The target is a DUF960 domain-containing protein from Peptostreptococcaceae.

Target sequence: MFTNERYLTREVADQVPISIQILMWDLVEKLEEKDYLQIFELTPKESGIVEIVHKQENPETTSKYKIKNTEIKNKMKLYIIDNGEYSTLMFSHEF

Starting binder sequence: GPKGGIRYRPVFQRALAEVKSGKLDPMSVLFEDSFENPWGPALSEVKPFSEFTPEQKRIAKENLIKILERLIKNSQ

Structure prediction before any mutation:
């Protein structure tokens, strides 16, 4: 799973820093057992900190990270989805 | 591919070139307050990137390069 061609949406390209995109894909690749739907919640906190929550349902996993980033101004919910043909990083509202 | 989607392989290739040239700072996303730093060296204490030794900075850059090379290989 996640061994097919990888895409991002234009909205992701416009709004999500490349360093955070790289981190998201690295976190997916490091999972031993992968669900087709990978969920990322980015929440800006005080003092230029962003909380990243990485979830999947099957197997149920949740991981939390804190990074320094001042570019993320609003809460974001993103998906990495493998649909069997290709994989895409998108905003949840693009699904 | 998805309608209007952008292929990642060229995006990762550009990011790799920018890390190697110094245009993309490997520490821009590192967890300064966490021992779970996927790209940085293992640290016995949490500290800001400006306090990293030259060796710690070199390790972080090397780790990001390795990650990008793997992502490029895996993105066809």
């Amino acid at each position: 799973m996640f061994t097919n061609e990888r895409y991002l949406t234009r909205e992701v390209a416009d709004q999500v820093p490349i360093s955070i995109q790289i981190l998201m894909w690295d976190l997916v690749e490091k999972l031993e057992e992968k669900d087709y739907l990978q969920i990322f919640e980015l929440t800006p906190k005080e003092s230029g900190i962003v909380e990243i929550v990485h979830k999947q349902e099957n197997p149920e996993t949740t991981s939390k990270y804190k990074i320094k980033n001042t570019e993320i101004k609003n809460k974001m919910k993103l998906y990495i989805i493998d649909n069997g043909e290709y994989s895409t990083l998108m905003f949840s509202h693009e699904f | 591919g998805p309608k209007g989607g952008i292929r990642y392989r060229p995006v990762f290739q550009r990011a790799l070139a920018e890390v190697k040239s110094g245009k993309l700072d490997p520490m821009s996303v590192l967890f300064e307050d966490s021992f779970e730093n996927p790209w940085g060296p293992a640290l016995s204490e949490v500290k800001p990137f400006s306090e990293f030794t030259p060796e710690q900075k070199r390790i972080a850059k090397e780790n990001l390069i390795k990650i990008l090379e793997r992502l490029i290989k895996n993105s066809q």

All structures and binding effects described here are computed, and none is measured.

Q: What does Pro2→Ala do in a binder loop?

A: The edit is predicted to be tolerated, with no clear gain, so the starting binder remains the best design so far. Proline rests against target Tyr7 and Tyr86, whereas alanine finds no lasting partner. Binder Lys3 now reaches Tyr86, which may make up for the loss.

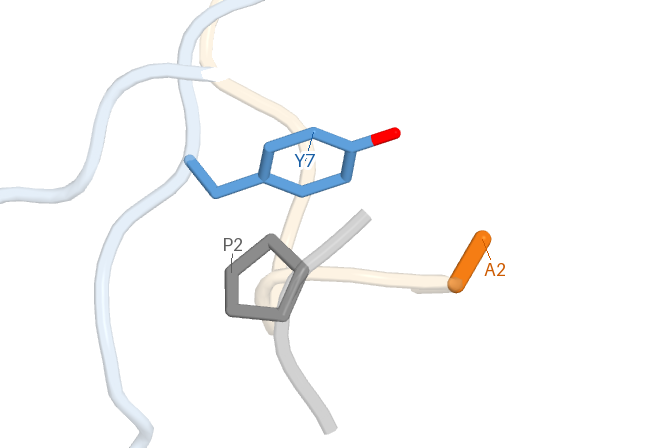
Pro2→Ala beside target Tyr7, with the old binder overlaid on the new pose, the old side chain gray, the new one orange and target residues blue. Here and below, any dashes link polar atoms that lie close in one sampled model; the text goes by what most predictions agree on, which may be fewer bonds.

Q: How does Tyr8→Val/Glu36→Lys compare?

A: It ranks about level and is not kept. In the binder's first helix, Tyr8 hydrogen-bonds to target Gln21 and Trp25. Valine loses these bonds and the contacts with target Leu8 and Leu89, but keeps the backbone hydrogen bond to Arg6 and still touches Tyr7 and Trp25. Binder Phe12 gains target Ile18 and Gln21, and loop residue Lys36 settles against target Tyr65.

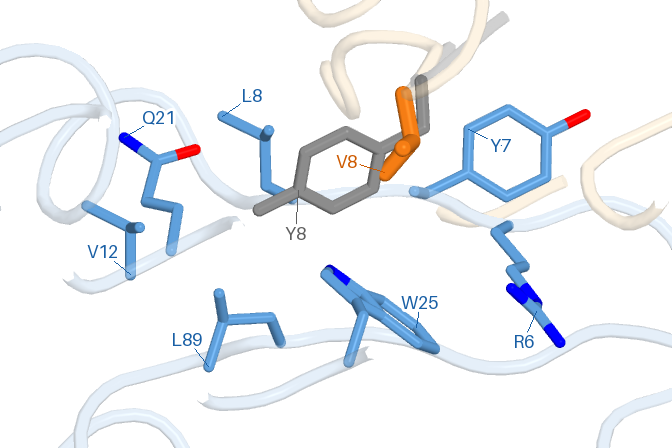
Tyr8→Val among target Arg6, Tyr7, Leu8, Gln21 and Trp25.

Q: What happens with Ala15→Pro in that same helix?

A: The design ranks far lower, and the edit is dropped. Proline presses against target Ile18 and Ile22, which alanine only grazes. However, it lacks an amide hydrogen and tends to distort helices, a likely cause here. Consistent with a shifted backbone, binder Pro2 leaves target Tyr7 and Tyr86, and the backbone bond to target Leu8 passes from binder Ile6 to Tyr8.

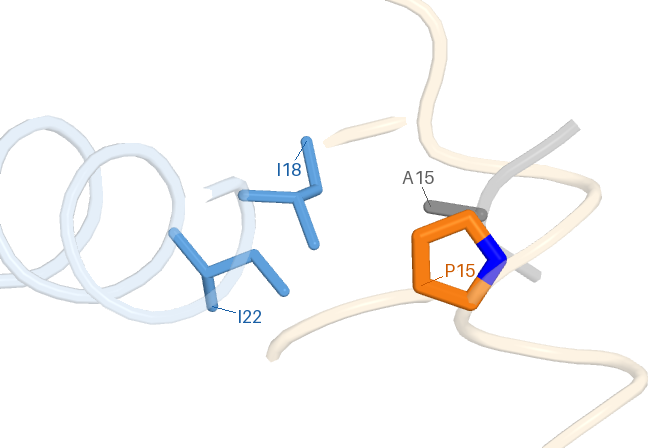
Ala15→Pro next to target Ile18 and Ile22.

Q: What comes of Phe31→Tyr/Glu36→Phe?

A: The pair is computed to be neutral and is left out. On the binder's strand, Tyr31 retains phenylalanine's contacts with target Leu23 and Ile67 but loses Tyr65 and Lys66. Phe36, like the glutamate it replaces, only brushes target Tyr65, so its ring finds little surface to cover.

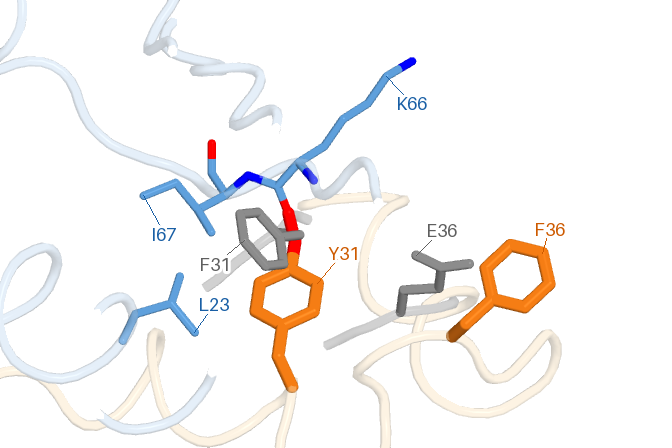
Phe31→Tyr/Glu36→Phe near target Leu23, Lys66 and Ile67, with the old binder overlaid.

Q: And Val29→Ile/Ile67→His?

A: This is a poorer predicted binder and is discarded. Strand residue 29 keeps target Ser19 but loses target Ile67. In the binder's second helix, His67 hydrogen-bonds to target Asp26, where isoleucine simply leans on it, and binder Leu71 comes away from target Trp25 and Glu29. The lost packing may outweigh the new bond, though neither edit can be blamed alone.

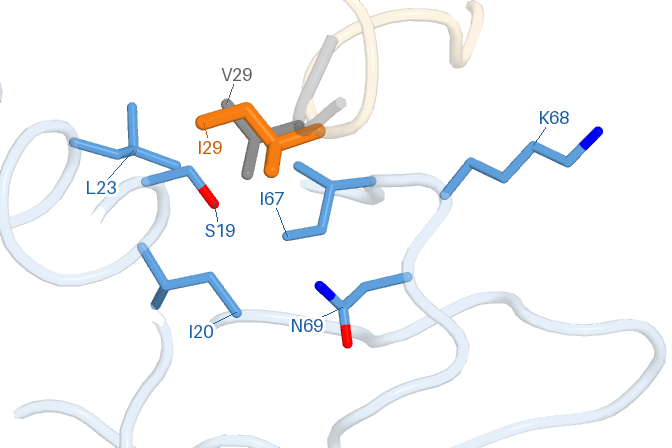
Val29→Ile with target Ser19, Leu23 and Ile67.

Q: What is the effect of Ile6→Met in the binder's opening loop?

A: Affinity is expected to stay much the same, and Ile6 remains. Methionine preserves the backbone hydrogen bond and packing with target Leu8, and its longer chain reaches Ala13. Meanwhile, binder Tyr8 loses its hydrogen bond to target Trp25.

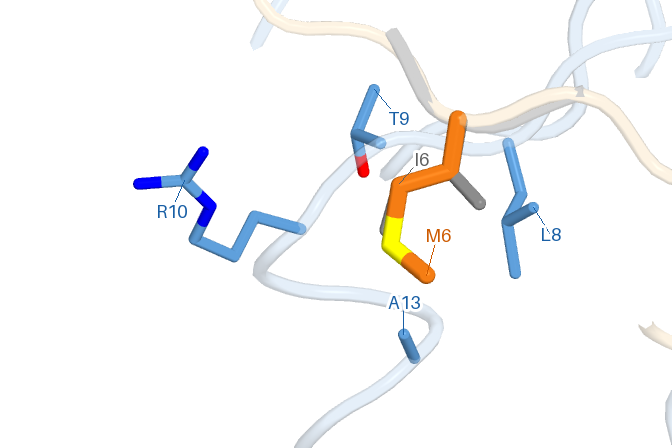
Ile6→Met beside target Leu8, Arg10 and Ala13.

Q: How does Gly1→Asn/Gly5→Leu fare?

A: The ranking hardly moves, so both glycines stay. These loop residues have little contact with the target to begin with. Asn1 adds a hydrogen bond to target Tyr7, and Leu5 lies against target Tyr7, Thr9, Tyr86 and Thr88. The contacts do not explain why this brings no gain.

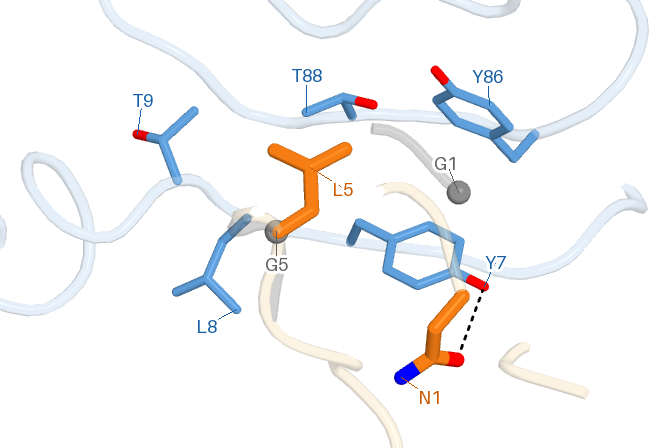
Gly1→Asn/Gly5→Leu near target Tyr7, Thr9, Tyr86 and Thr88.

Q: What follows from Phe31→Lys?

A: The edit is predicted to be tolerated, without improving on the best design so far, and is not adopted. Lysine gives up the ring's contacts with target Leu23, Tyr65, Lys66 and Ile67 and touches Lys68 instead. The aromatic packing at this position therefore seems dispensable.

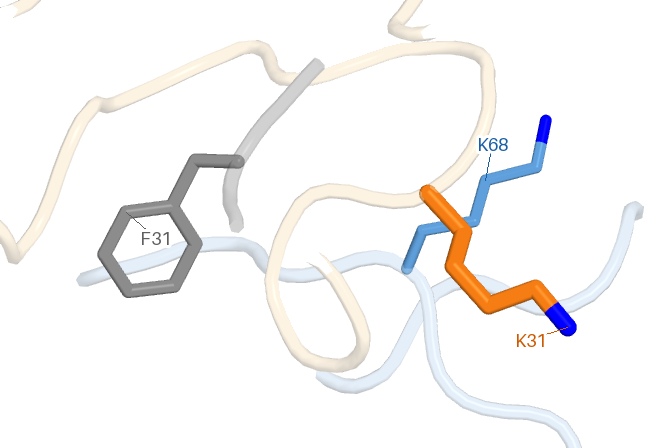
Phe31→Lys beside target Lys68, with the old binder overlaid.

Q: What about Leu30→Glu, next door on the strand?

A: This edit is computed to be favorable and gives a new best design so far. Leucine only skims target Ile67 and Lys68. Glutamate lies along Lys68, forming both a salt bridge and a backbone hydrogen bond with it. An acidic residue plausibly suits this lysine-rich target strand, and the gain comes despite binder Arg70 now sitting near the like charge of target Lys30.

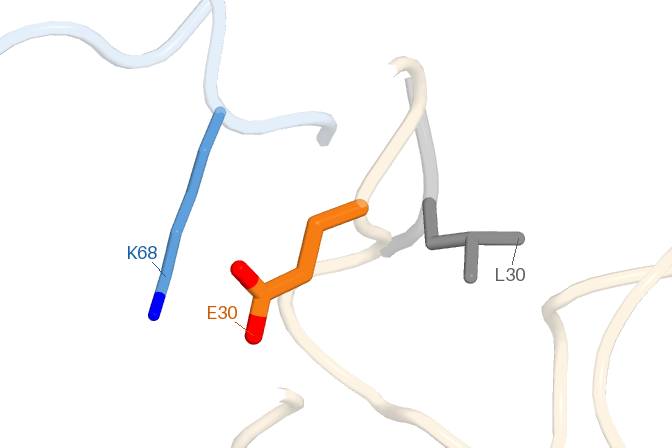
Leu30→Glu beside target Lys68.

Q: With Glu30 in place, what does Gln76→Gly do?

A: It makes no clear difference to predicted binding and is not retained. Either residue at the binder's C-terminus makes only glancing contact with target Asn4 and Glu5, so there is probably little to lose. Elsewhere, binder Val29 picks up target Leu23.

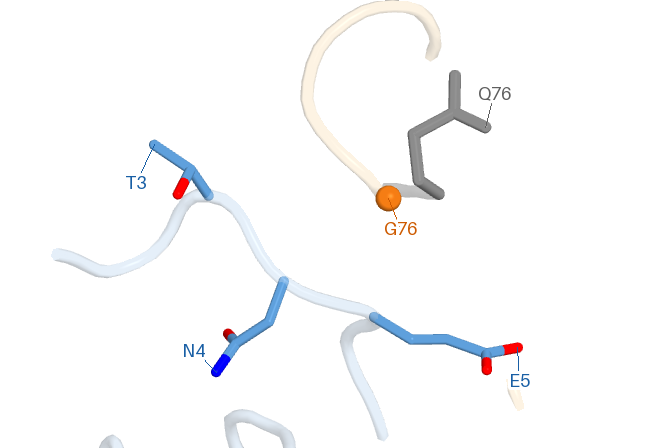
Gln76→Gly near target Thr3, Asn4 and Glu5.

Q: How does the binder respond to Ile67→Tyr?

A: The edit is expected to reduce affinity and is rejected. Tyrosine keeps the contact with target Asp26, hydrogen-bonds to its backbone and reaches Ile22. Despite some new contacts elsewhere, binder Arg70 loses its salt bridge to Asp26 and binder Phe12 leaves target Trp25. As may also happen with histidine, a polar ring here seems to unsettle neighboring contacts.

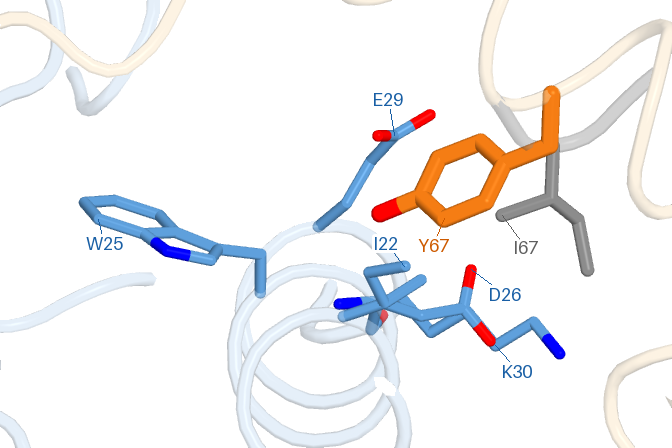
Ile67→Tyr facing target Ile22, Trp25, Asp26, Glu29 and Lys30.

Q: Where does Ile6→Val/Phe31→Trp rank?

A: It sits about even with the best design so far, which stands. Val6 holds the backbone bond and packing with target Leu8 but no longer reaches Arg10. Trp31 stays on target Tyr65 and trades Leu23 and Ile67 for Leu27. Both positions appear to accept hydrophobic side chains of different sizes.

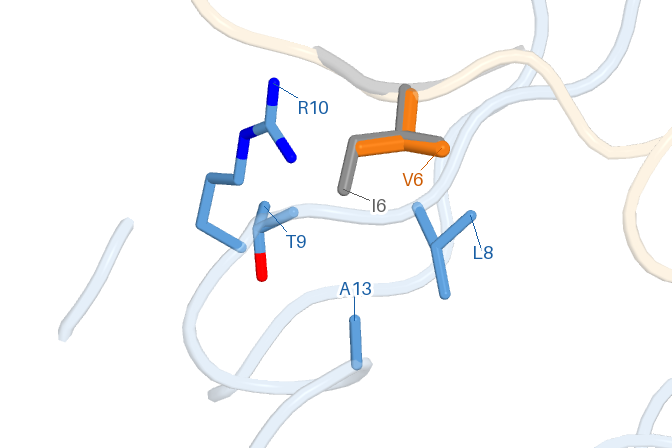
Ile6→Val beside target Leu8, Arg10 and Ala13.

Q: What is the result of Tyr8→Trp/Glu30→Phe?

A: The pair is predicted to be damaging and is set aside. Trp8 keeps target Arg6 and Trp25 but loses Tyr7, Leu8, Leu89 and the side-chain hydrogen bonds. Phe30 cannot form the salt bridge to target Lys68, and its backbone pairs with Lys66 instead. Losing the acid is a plausible cause given the earlier gain from Glu30, but this step does not separate the edits.

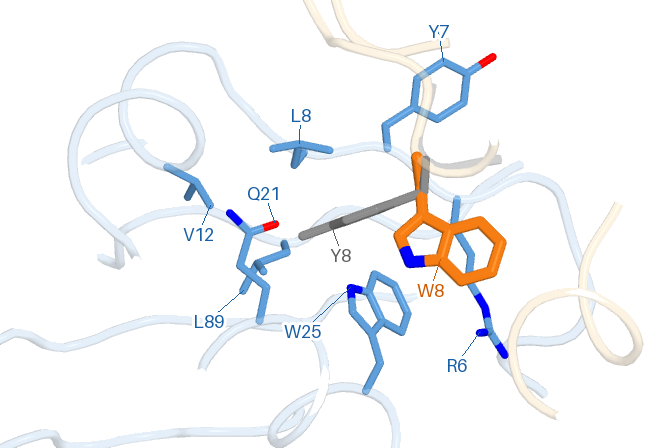
Tyr8→Trp among target Arg6, Tyr7, Leu8, Gln21 and Trp25.

Q: What does Arg7→Pro change?

A: Predicted binding is essentially unchanged, and arginine stays. Proline still touches target Tyr7 but loses the salt bridge to target Glu5, suggesting that this charge pair adds little. Unlike position 15, this site lies in a loop, which may explain why proline is accommodated.

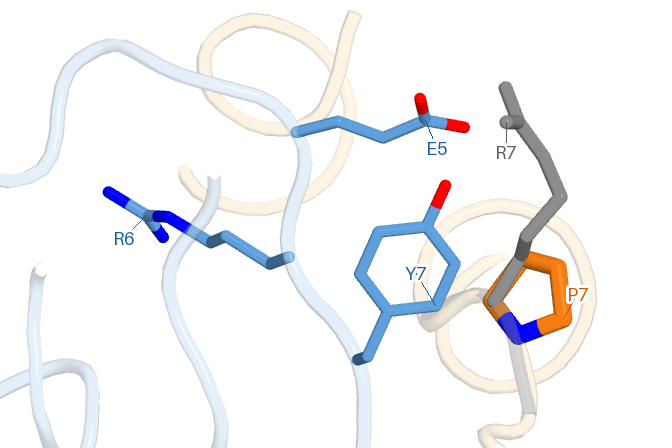
Arg7→Pro beside target Glu5, Arg6 and Tyr7.

Q: How about Pro2→Asn?

A: The design ranks about the same, and the edit goes no further. Asparagine scarcely meets target Tyr7 and loses Tyr86. Much as with alanine, binder Lys3 moves onto Tyr86, this time adding a hydrogen bond involving the backbone. The loop seems to have more than one way to rest here.

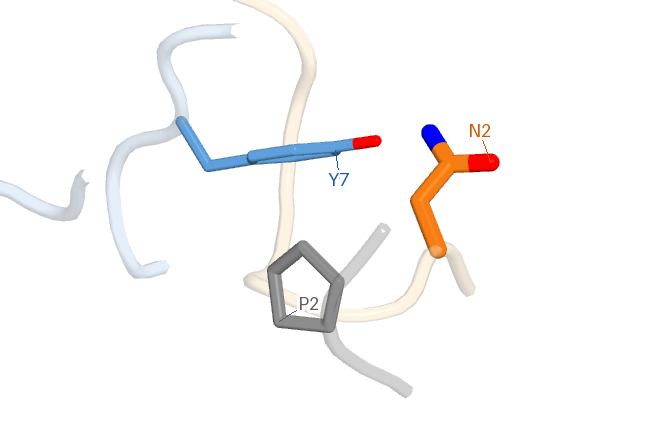
Pro2→Asn near target Tyr7, with the old binder overlaid.

Q: What does the charge reversal Glu32→Lys bring?

A: It is computed to be neutral and is not carried forward. Just past the binder's strand, Glu32 lies against target Lys66 and shares a backbone hydrogen bond with it. Lysine loses both interactions and puts a positive charge near Lys66. The contacts leave the lack of a penalty unexplained.

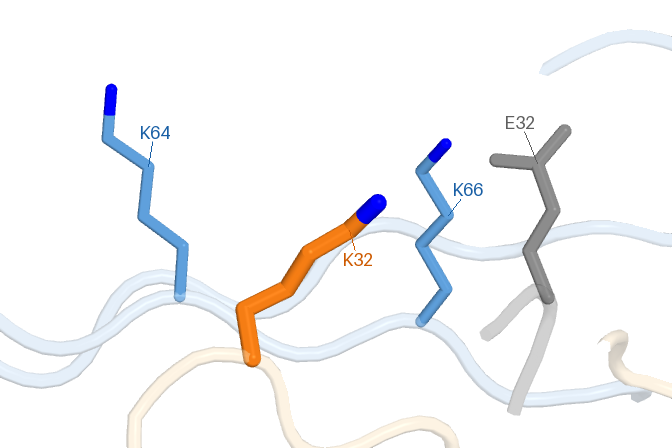
Glu32→Lys near target Lys64 and Lys66, with the old binder overlaid.

Q: How does Tyr8→Leu/Phe31→Lys turn out?

A: This is a better predicted binder, and both edits are kept. Leu8 retains the backbone bond to target Arg6 and packing with Arg6 and Trp25, while shedding tyrosine's other contacts. Lys31 keeps only target Tyr65. Binder Phe12 gains target Ile18 and Gln21, and binder Val29 gains target Leu23.

Phe31→Lys alone is neutral, which hints at a role for leucine, but that step lacks Glu30, so the credit remains uncertain. Phe12 makes the same new contacts in the Val8 and Trp8 designs, so these alone cannot explain the gain.

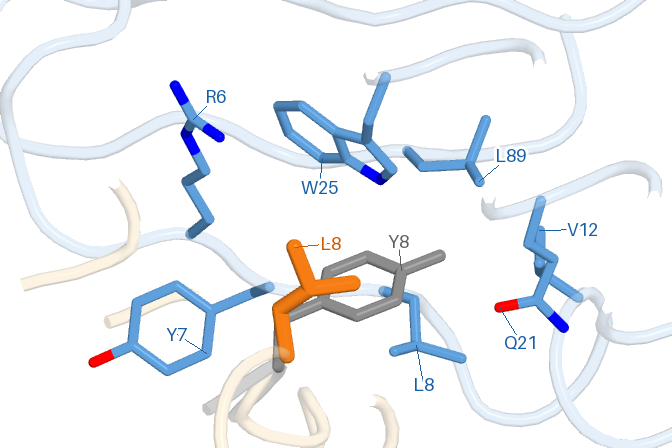
Tyr8→Leu among target Arg6, Tyr7, Leu8, Gln21 and Trp25.

The best design overall carries Tyr8→Leu/Leu30→Glu/Phe31→Lys. It ranks far higher than the start, and its interface is predicted with confidence.

Final binder sequence: GPKGGIRLRPVFQRALAEVKSGKLDPMSVEKEDSFENPWGPALSEVKPFSEFTPEQKRIAKENLIKILERLIKNSQ

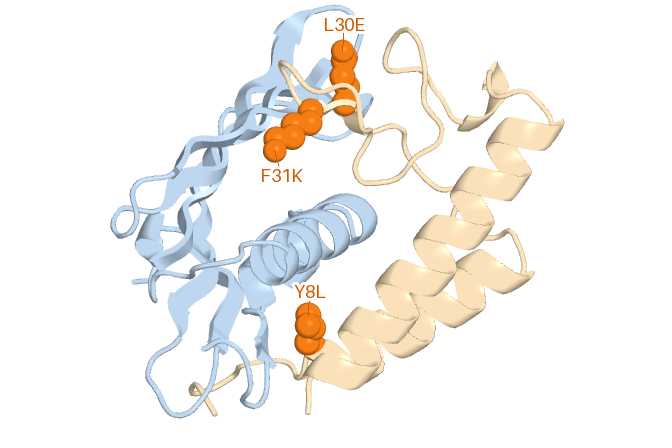
The whole final complex, with the target pale blue, the binder pale orange and side chains that differ from the start as orange spheres.

Q: What does this target want from a binder?

A: The predictions favor hydrophobic cover for the target helix bearing Ile18, Ile22, Leu23 and Trp25. Binder Leu8, Phe12, Leu24, Met27, Val29, Trp39, Leu68 and Leu71 supply it, although most are never edited. Alongside, binder Arg70 forms salt bridges with target Asp26 and Glu29, and binder Asn74 hydrogen-bonds to Glu29.

Backbone pairing holds either side. Binder positions 6 and 8 bond to target Leu8 and Arg6, and both accept aliphatic side chains. Binder Glu30 and Glu32 bond to target Lys66 and Lys64 in the final model. Glutamate is favored at position 30, though its salt bridge to Lys68 is absent from that model, so its benefit may not rest on one particular pair.

Binder positions 2, 7, 31, 32 and 76 are permissive. The predictions argue against proline at helical position 15 and a polar ring in place of binder Ile67, and less directly against Trp8 combined with Phe30. New contacts appear most useful when they leave the helices and the existing packing undisturbed.